Scientist: The target is a phage tail assembly protein from Chromobacterium, possibly just one domain of it: MAVKEYQLSAPIEAHGETLTVLSLSQPTNRQVQEIGMLPYRVSDDGTPQPLPQWCARYIAKSASIPPSSVDQIALHDFNELCWAMVGFFMKPESKP

The starting binder is a nanobody, numbered sequentially along its chain: QVQLVESGGGSVQAGGSLRLSCAASGKTSSIFILGWFRQAPGKEREGVAALYPKQGNEYYADSVKGRFTVSLDNAKNTVYLQMNSLKPEDTALYYCAATLKYSRRPFAPEVYSYWGQGTQVTVSA

Modelled complex:
Amino acid sequence: MAVKEYQLSAPIEAHGETLTVLSLSQPTNRQVQEIGMLPYRVSDDGTPQPLPQWCARYIAKSASIPPSSVDQIALHDFNELCWAMVGFFMKPESKP
Amino acid sequence: QVQLVESGGGSVQAGGSLRLSCAASGKTSSIFILGWFRQAPGKEREGVAALYPKQGNEYYADSVKGRFTVSLDNAKNTVYLQMNSLKPEDTALYYCAATLKYSRRPFAPEVYSYWGQGTQVTVSA
Repeated sequence: MAVKEYQLSAPIEAHGETLTVLSLSQPTNRQVQEIGMLPYRVSDDGTPQPLPQWCARYIAKSASIPPSSVDQIALHDFNELCWAMVGFFMKPESKP
Repeated sequence: QVQLVESGGGSVQAGGSLRLSCAASGKTSSIFILGWFRQAPGKEREGVAALYPKQGNEYYADSVKGRFTVSLDNAKNTVYLQMNSLKPEDTALYYCAATLKYSRRPFAPEVYSYWGQGTQVTVSA
């Protein structure tokens, strides 16, 4: 179970509560299919690059918050959260 | 350009703990992977732990999983390796390494362009 805690730099409002920490769950295959797009693209050199509009949808599902709450997230937190969404899709090789 | 300086090495009895530090300077915001490697006399350099600063993902060699923890203090541009339950076989020269390029092979030394000078860890039986 891949759950990450993220400390927000500024609080947001979600579900009638003030949140200062997001609990980020790994997206399910069903959620990926519902969104219909991966949260990243791969550049020519193989580097993943976040796609912010899709990352926003993944953040909402991962943290179980409404899209309007994602809009409240400070930009630097949002940037880091986008990268966190990409991180759920990574499986590096264990050998050198 | 990235410069890496390790510290925190030393001698400890088996079962003990040490925390290694790696202070990074230069183009640190461009670092894609930070790695810890070690090399014992007569052996090849091996990957121990890796951290992807942007994604926040941490990976460990099987031999240290559960005993070592890598972490990053962004404010100080310092990566740490907390080593608990140390064993004599952990004795080695420990290196911090960095690359500005993405790779799926964080334990391959050839992935890394920047290396520290190393810090010695010695674990007595």

Colleague: All structures and outcomes here are computed predictions, with no lab measurement behind them.

Scientist: Evaluate the effect of the binder mutations Arg105→Tyr and Val111→Thr on affinity.

Colleague: There is no discernible predicted effect, so neither is kept. In CDR3, Arg105 forms a salt bridge with the target's Glu93 and a hydrogen bond to its Pro96 backbone. Tyrosine instead lies against the target's Glu93, Lys95 and Pro96, perhaps an even trade. Neither residue at 111 makes steady contact.

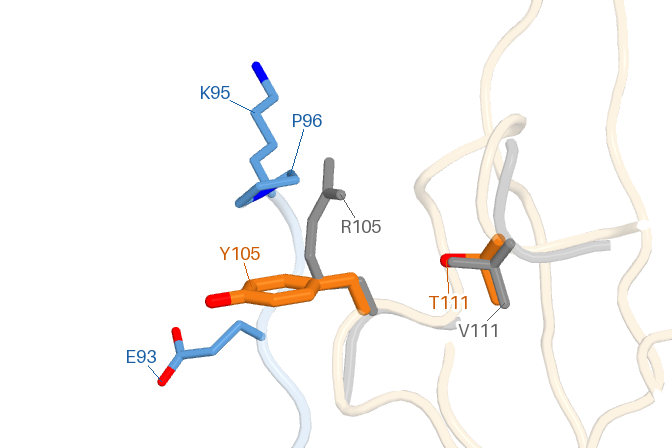
Arg105→Tyr and Val111→Thr with target Glu93, Lys95 and Pro96, showing old side chains in gray, new ones in orange and target residues in blue. Each close-up shows one of several predicted models, with close polar atoms joined by dashes; only those that persist from model to model count as bonds in the text.

Scientist: So if I introduce Arg104→Asp and Pro109→Trp, does binding go down?

Colleague: Yes, it is predicted to drop, with no reliable bound arrangement. In CDR3, Arg104 hydrogen-bonds to the target backbone at Lys91 and Glu93, while Pro109 only grazes the target's Pro96. Aspartate might be repelled by Glu93, but either mutation could be responsible.

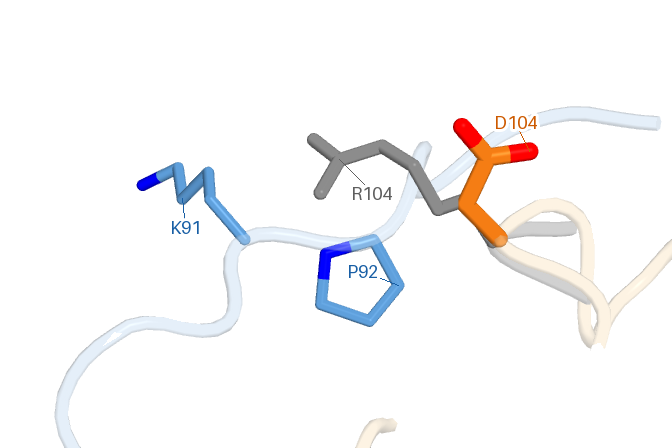
Arg104→Asp with target Lys91 and Pro92.

Scientist: True or false: the Pro106→Tyr variant would outperform the best design so far.

Colleague: False, it is predicted to fall far behind. Pro106 in CDR3 rests on the target's Pro92, and with tyrosine the binder cannot be placed confidently. Losing proline's rigidity may unsettle the loop in this setting.

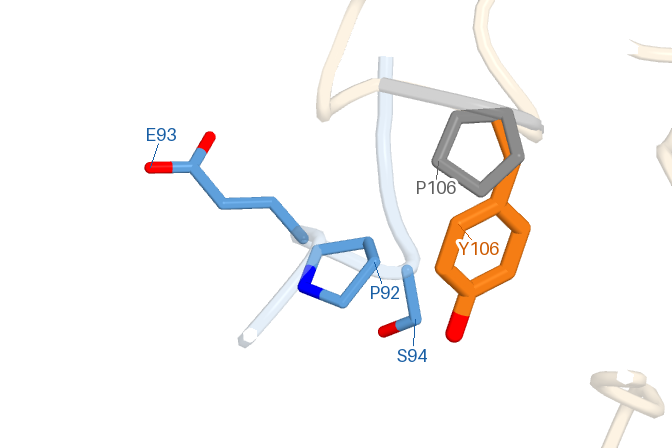
Pro106→Tyr with target Pro92, Glu93 and Ser94.

Scientist: What do Asn57→Lys and Arg104→Phe do to affinity?

Colleague: Predicted affinity falls sharply, and the docking becomes uncertain. Asn57 in CDR2 hydrogen-bonds to the target's Lys4 and Gly87 backbone. Lysine would bring a like charge near Lys4, while phenylalanine removes the polar side chain at 104. Their effects cannot be separated.

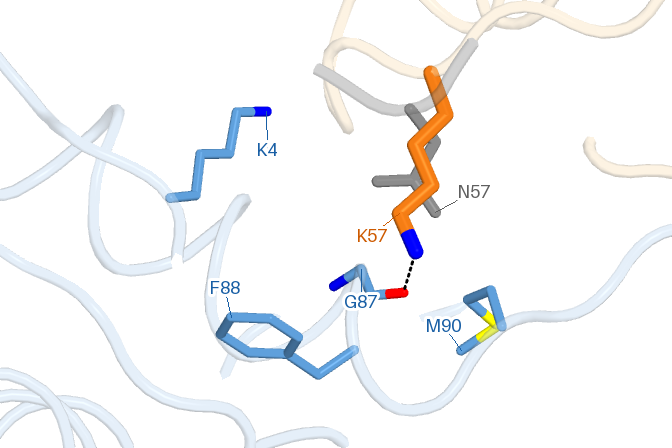
Asn57→Lys with target Lys4, Gly87, Phe88 and Met90.

Scientist: If I introduce Asn57→Tyr alone, does binding go down?

Colleague: Yes, steeply in the prediction, and no dependable complex emerges. Asparagine fits against the target's Gly87 while reaching its Lys4. The larger ring may not be accommodated with the present neighbors.

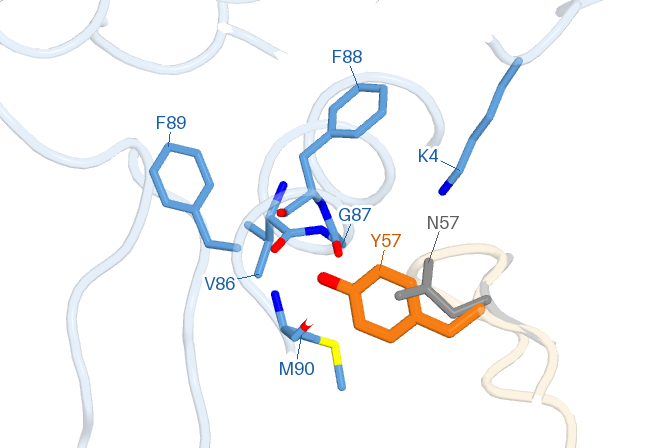
Asn57→Tyr overlaid on the earlier pose, with target Lys4 and Val86 through Met90.

Scientist: True or false: Asn57→Leu with Arg104→Lys would beat the best design so far.

Colleague: False, it is expected to underperform, and its placement is unclear. Leucine is near asparagine's size but cannot form its side-chain hydrogen bonds to the target. Lysine keeps arginine's charge with fewer hydrogen-bond donors. Either loss could matter.

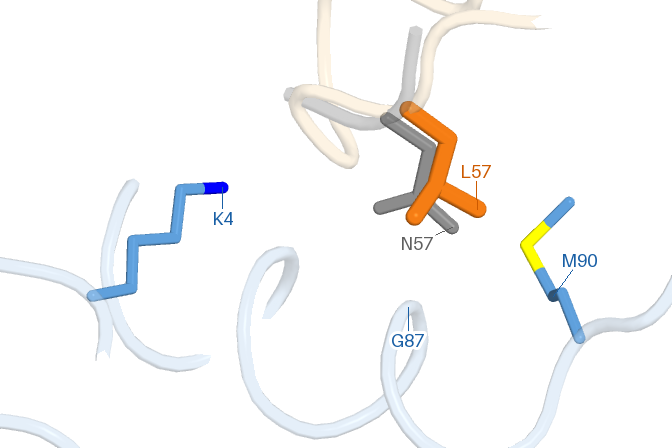
Asn57→Leu with target Lys4, Gly87 and Met90.

Scientist: Evaluate Gln55→Phe together with Pro106→Tyr.

Colleague: Predicted affinity increases, making this the best design so far. In CDR2, Gln55 touches the target's Trp83, Gly87 and Met90. Phenylalanine keeps those, adds Val86 and makes a backbone hydrogen bond to Lys4, and its ring plausibly suits this largely nonpolar patch. Tyr106 extends from the target's Pro92 to Glu93 and Ser94, hydrogen-bonding to both backbones. The binder's Asn57, meanwhile, lets go of Gly87. Since Tyr106 alone fared badly, its effect seems to depend on Phe55.

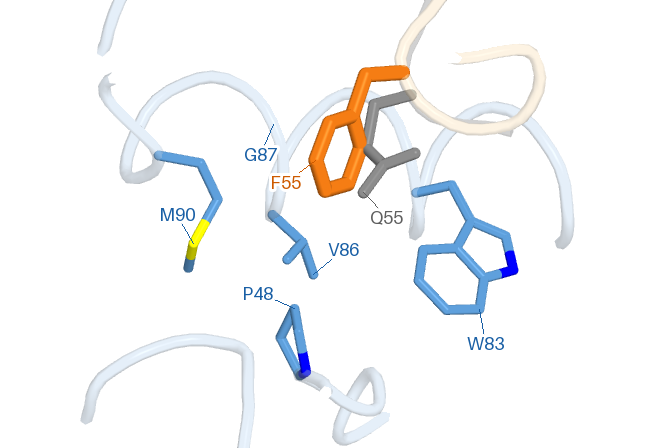
Gln55→Phe with target Pro48, Trp83, Val86, Gly87 and Met90.

Scientist: With those two carried forward, does Arg104→Asn lower binding?

Colleague: Yes, the modelled binding drops. Arg104 now holds the target's Glu93 through both a backbone-to-backbone hydrogen bond and a salt bridge. Asparagine keeps only the backbone bond, which suggests that the charge pairing contributes.

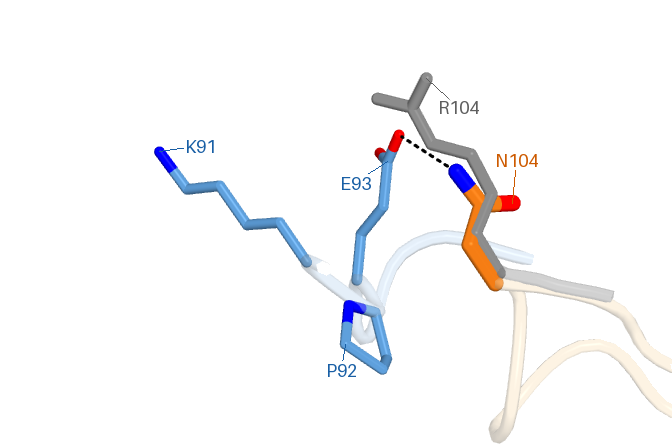
Arg104→Asn with target Lys91, Pro92 and Glu93.

Scientist: True or false: Tyr102→Arg with Phe107→Ala would outperform the best design so far.

Colleague: False, it is predicted to be much weaker, without a trustworthy binding position. In CDR3, Tyr102 lies against the target's Thr47, Pro48 and Met90, with a backbone hydrogen bond to Thr47, while Phe107 touches its Ser94. Removing both rings probably costs packing, in unknown shares.

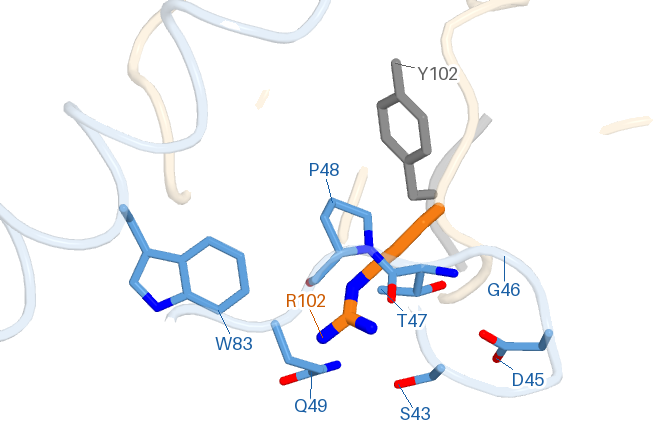
Tyr102→Arg overlaid on the earlier pose, with target Ser43, Asp45 through Gln49, and Trp83.

Scientist: How do Lys54→Ala and Tyr106→Trp affect affinity?

Colleague: Computed affinity decreases greatly, and the binder finds no convincing position. Lys54 in CDR2 leans on the target's Trp83, which alanine may be too short to reach. Tryptophan could also be too bulky where Tyr106 meets the target's Pro92 to Ser94.

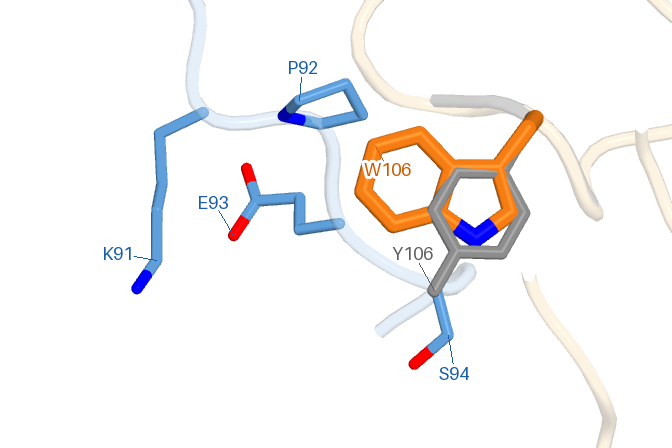
Tyr106→Trp overlaid on the earlier pose, with target Lys91 through Ser94.

Scientist: So if I introduce Lys54→Arg and Tyr106→Phe, does binding go down?

Colleague: Yes, by a large predicted margin. Arginine still touches the target's Trp83. Phe106 keeps tyrosine's packing but loses both hydrogen bonds to the target backbone. The binder's Phe32, in CDR1, also loses the target's Pro48 and Trp83, and Tyr102 loses its bond to Thr47. The missing hydroxyl may matter, though this variant doesn't isolate it.

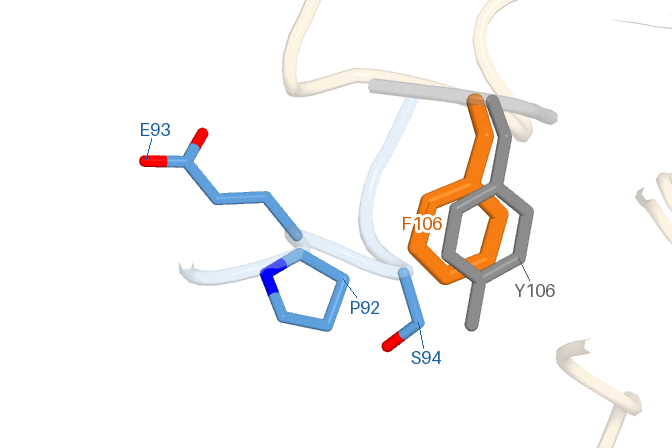
Tyr106→Phe with target Pro92, Glu93 and Ser94.

Scientist: True or false: Phe32→Asn with Arg104→Phe would improve on the best design so far.

Colleague: False, the prediction is far poorer and the bound arrangement unresolved. Phe32 covers the target's Thr47, Pro48 and Trp83, which small, polar asparagine is unlikely to match. Phenylalanine at 104 also cannot form the salt bridge to the target's Glu93.

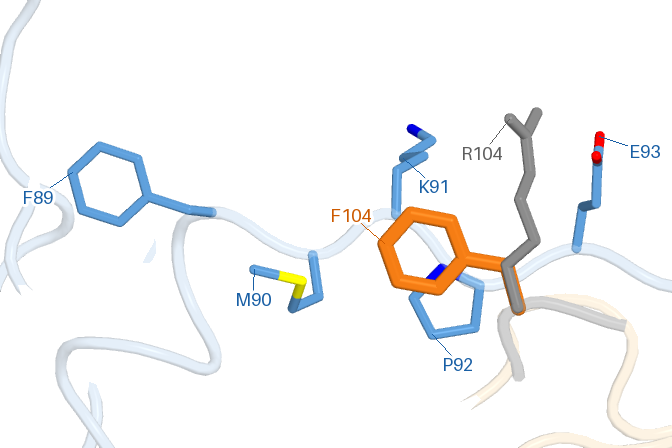
Arg104→Phe overlaid on the earlier pose, with target Phe89 through Glu93.

Scientist: Evaluate the effect of Phe55→Asp and Tyr102→Trp.

Colleague: Expected affinity falls a long way, with no reliable docking. Aspartate would put a charge against the nonpolar target patch that Phe55 covers, and tryptophan may crowd the space by the target's Pro48 and Met90. Neither can be blamed alone.

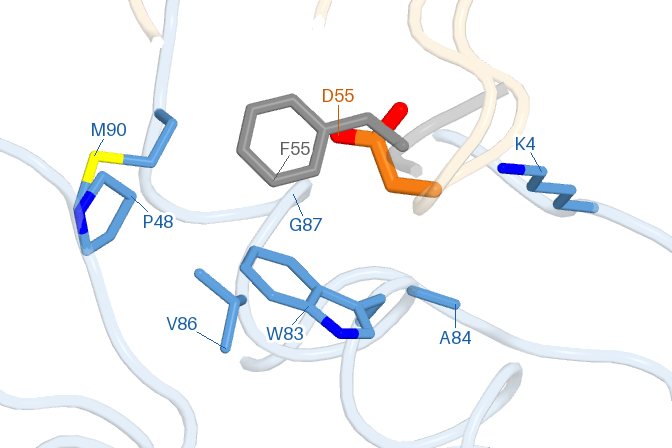
Phe55→Asp with target Lys4, Pro48, Trp83, Ala84, Val86, Gly87 and Met90.

Scientist: If I introduce Asn57→Lys and Tyr102→Asp, does binding go down?

Colleague: Yes, it is predicted to drop heavily, leaving the complex uncertain. Lysine replaces Asn57's hydrogen bond to the target's Lys4 with possible repulsion. Aspartate swaps the ring lying on the target's Pro48 and Met90 for a short, charged group.

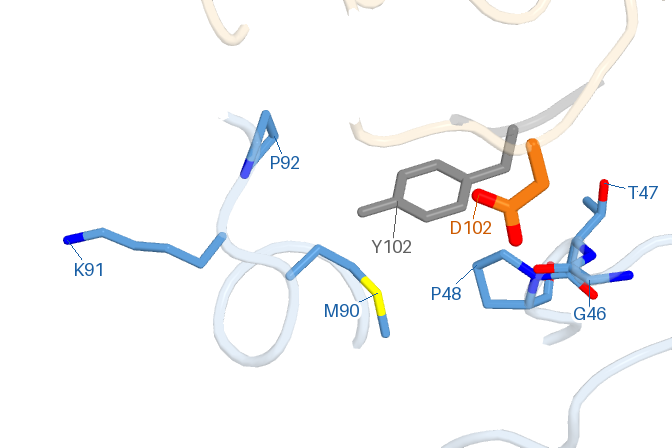
Tyr102→Asp overlaid on the earlier pose, with target Gly46 through Pro48 and Met90 through Pro92.

Scientist: True or false: Asn57→Tyr, now alongside Phe55 and Tyr106, would outperform the best design so far.

Colleague: True, it is predicted to, and it is kept. Tyrosine gives up the bond to the target's Lys4, but hydrogen-bonds to its Gly87 backbone and lies against Gly87, Lys91 and Pro92. The binder's Tyr102 gains a bond to the target's Met90 backbone, although Tyr106 and Phe107 lose some contacts. This mutation was very unfavorable in the starting design, so the two intervening changes apparently create a setting that suits the ring.

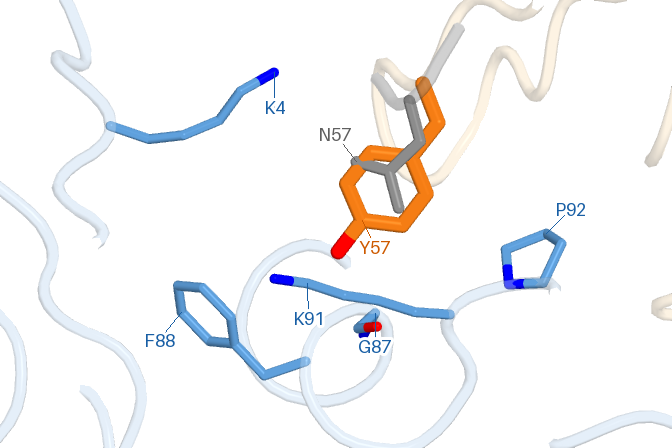
Asn57→Tyr with target Lys4, Gly87, Phe88, Lys91 and Pro92.

Scientist: What is the effect of Phe55→Met and Tyr102→Asp?

Colleague: Predicted affinity decreases sharply, and the binder's position is in doubt. Methionine is nonpolar but lacks Phe55's flat face for the target's Trp83, Val86, Gly87 and Met90. Aspartate again removes the ring at 102, so methionine's own effect is unknown.

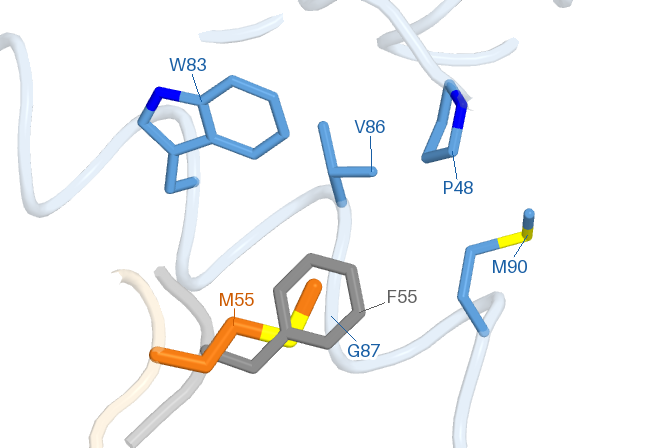
Phe55→Met overlaid on the earlier pose, with target Pro48, Trp83, Val86, Gly87 and Met90.

Scientist: So if I introduce Lys54→Arg and Arg105→Tyr, does binding go down?

Colleague: No, it goes up in the prediction, and both are kept. Position 54 still touches the target's Trp83. Arg105 has no steady contact by now, whereas tyrosine lies along the target's Glu93, Lys95 and Pro96. The binder's Tyr106 and Phe107 gain backbone hydrogen bonds to the target's Glu93 and Ser94, while Tyr102 loses its bond to Met90. Unlike in the starting design, Tyr105 has no salt bridge to displace, which may explain the gain, though Arg54 could contribute.

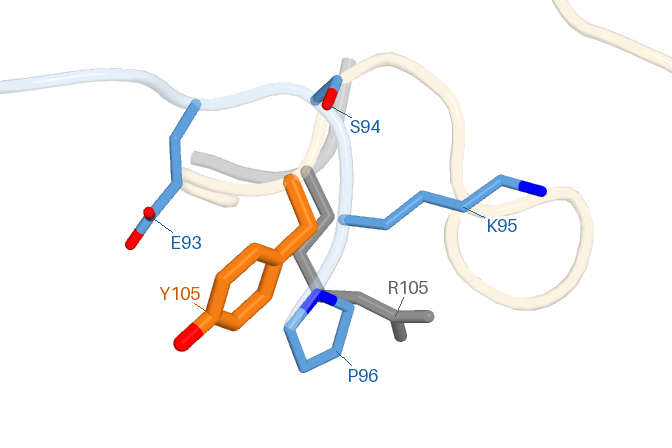
Arg105→Tyr with target Glu93 through Pro96.

Scientist: True or false: Tyr102→Leu would outperform the best design so far.

Colleague: False, its predicted binding is far weaker. Leucine still touches the target's Pro48 and Met90 but loses both the packing and the backbone hydrogen bond at Thr47. The binder's Lys101 also loses contact with the target's Asp45. A nonpolar side chain alone seems insufficient here.

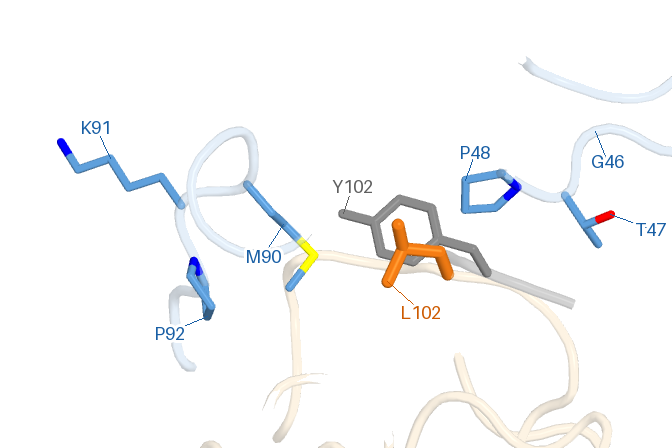
Tyr102→Leu with target Gly46 through Pro48 and Met90 through Pro92.

Scientist: Which design comes out best overall?

Colleague: The one carrying Lys54→Arg, Gln55→Phe, Asn57→Tyr, Arg105→Tyr and Pro106→Tyr. It is predicted to bind far better than the start, with a confidently modelled interface: QVQLVESGGGSVQAGGSLRLSCAASGKTSSIFILGWFRQAPGKEREGVAALYPRFGYEYYADSVKGRFTVSLDNAKNTVYLQMNSLKPEDTALYYCAATLKYSRYYFAPEVYSYWGQGTQVTVSA

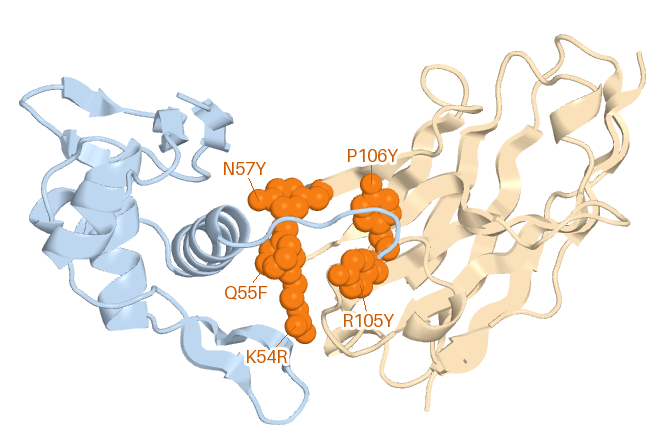
The final complex, with the target pale blue, the binder pale orange and side chains that differ from the start as orange spheres.

Scientist: What does this target want from a binder?

Colleague: The predictions favor aromatic rings over its nonpolar surface. The binder's Phe55 covers the target's helical Trp83, Val86 and Gly87 and the nearby Met90, with Arg54 also on Trp83 and Tyr57 spanning Gly87 and Pro92. The binder's Phe32 and Tyr102 cover the target's strand at Thr47 and Pro48.

Along the target's tail, from Lys91 to Pro96, they favor backbone hydrogen bonds from CDR3, arginine at 104 to pair with Glu93, and tyrosines at 105 and 106 beside Phe107.

They argue against replacing Tyr102 or Arg104, and, less certainly because the mutations came in pairs, against aspartate at 55, lysine at 57 or other rings at 106. Context matters too, since the tyrosines at 57, 105 and 106 are favored only in combination with other changes.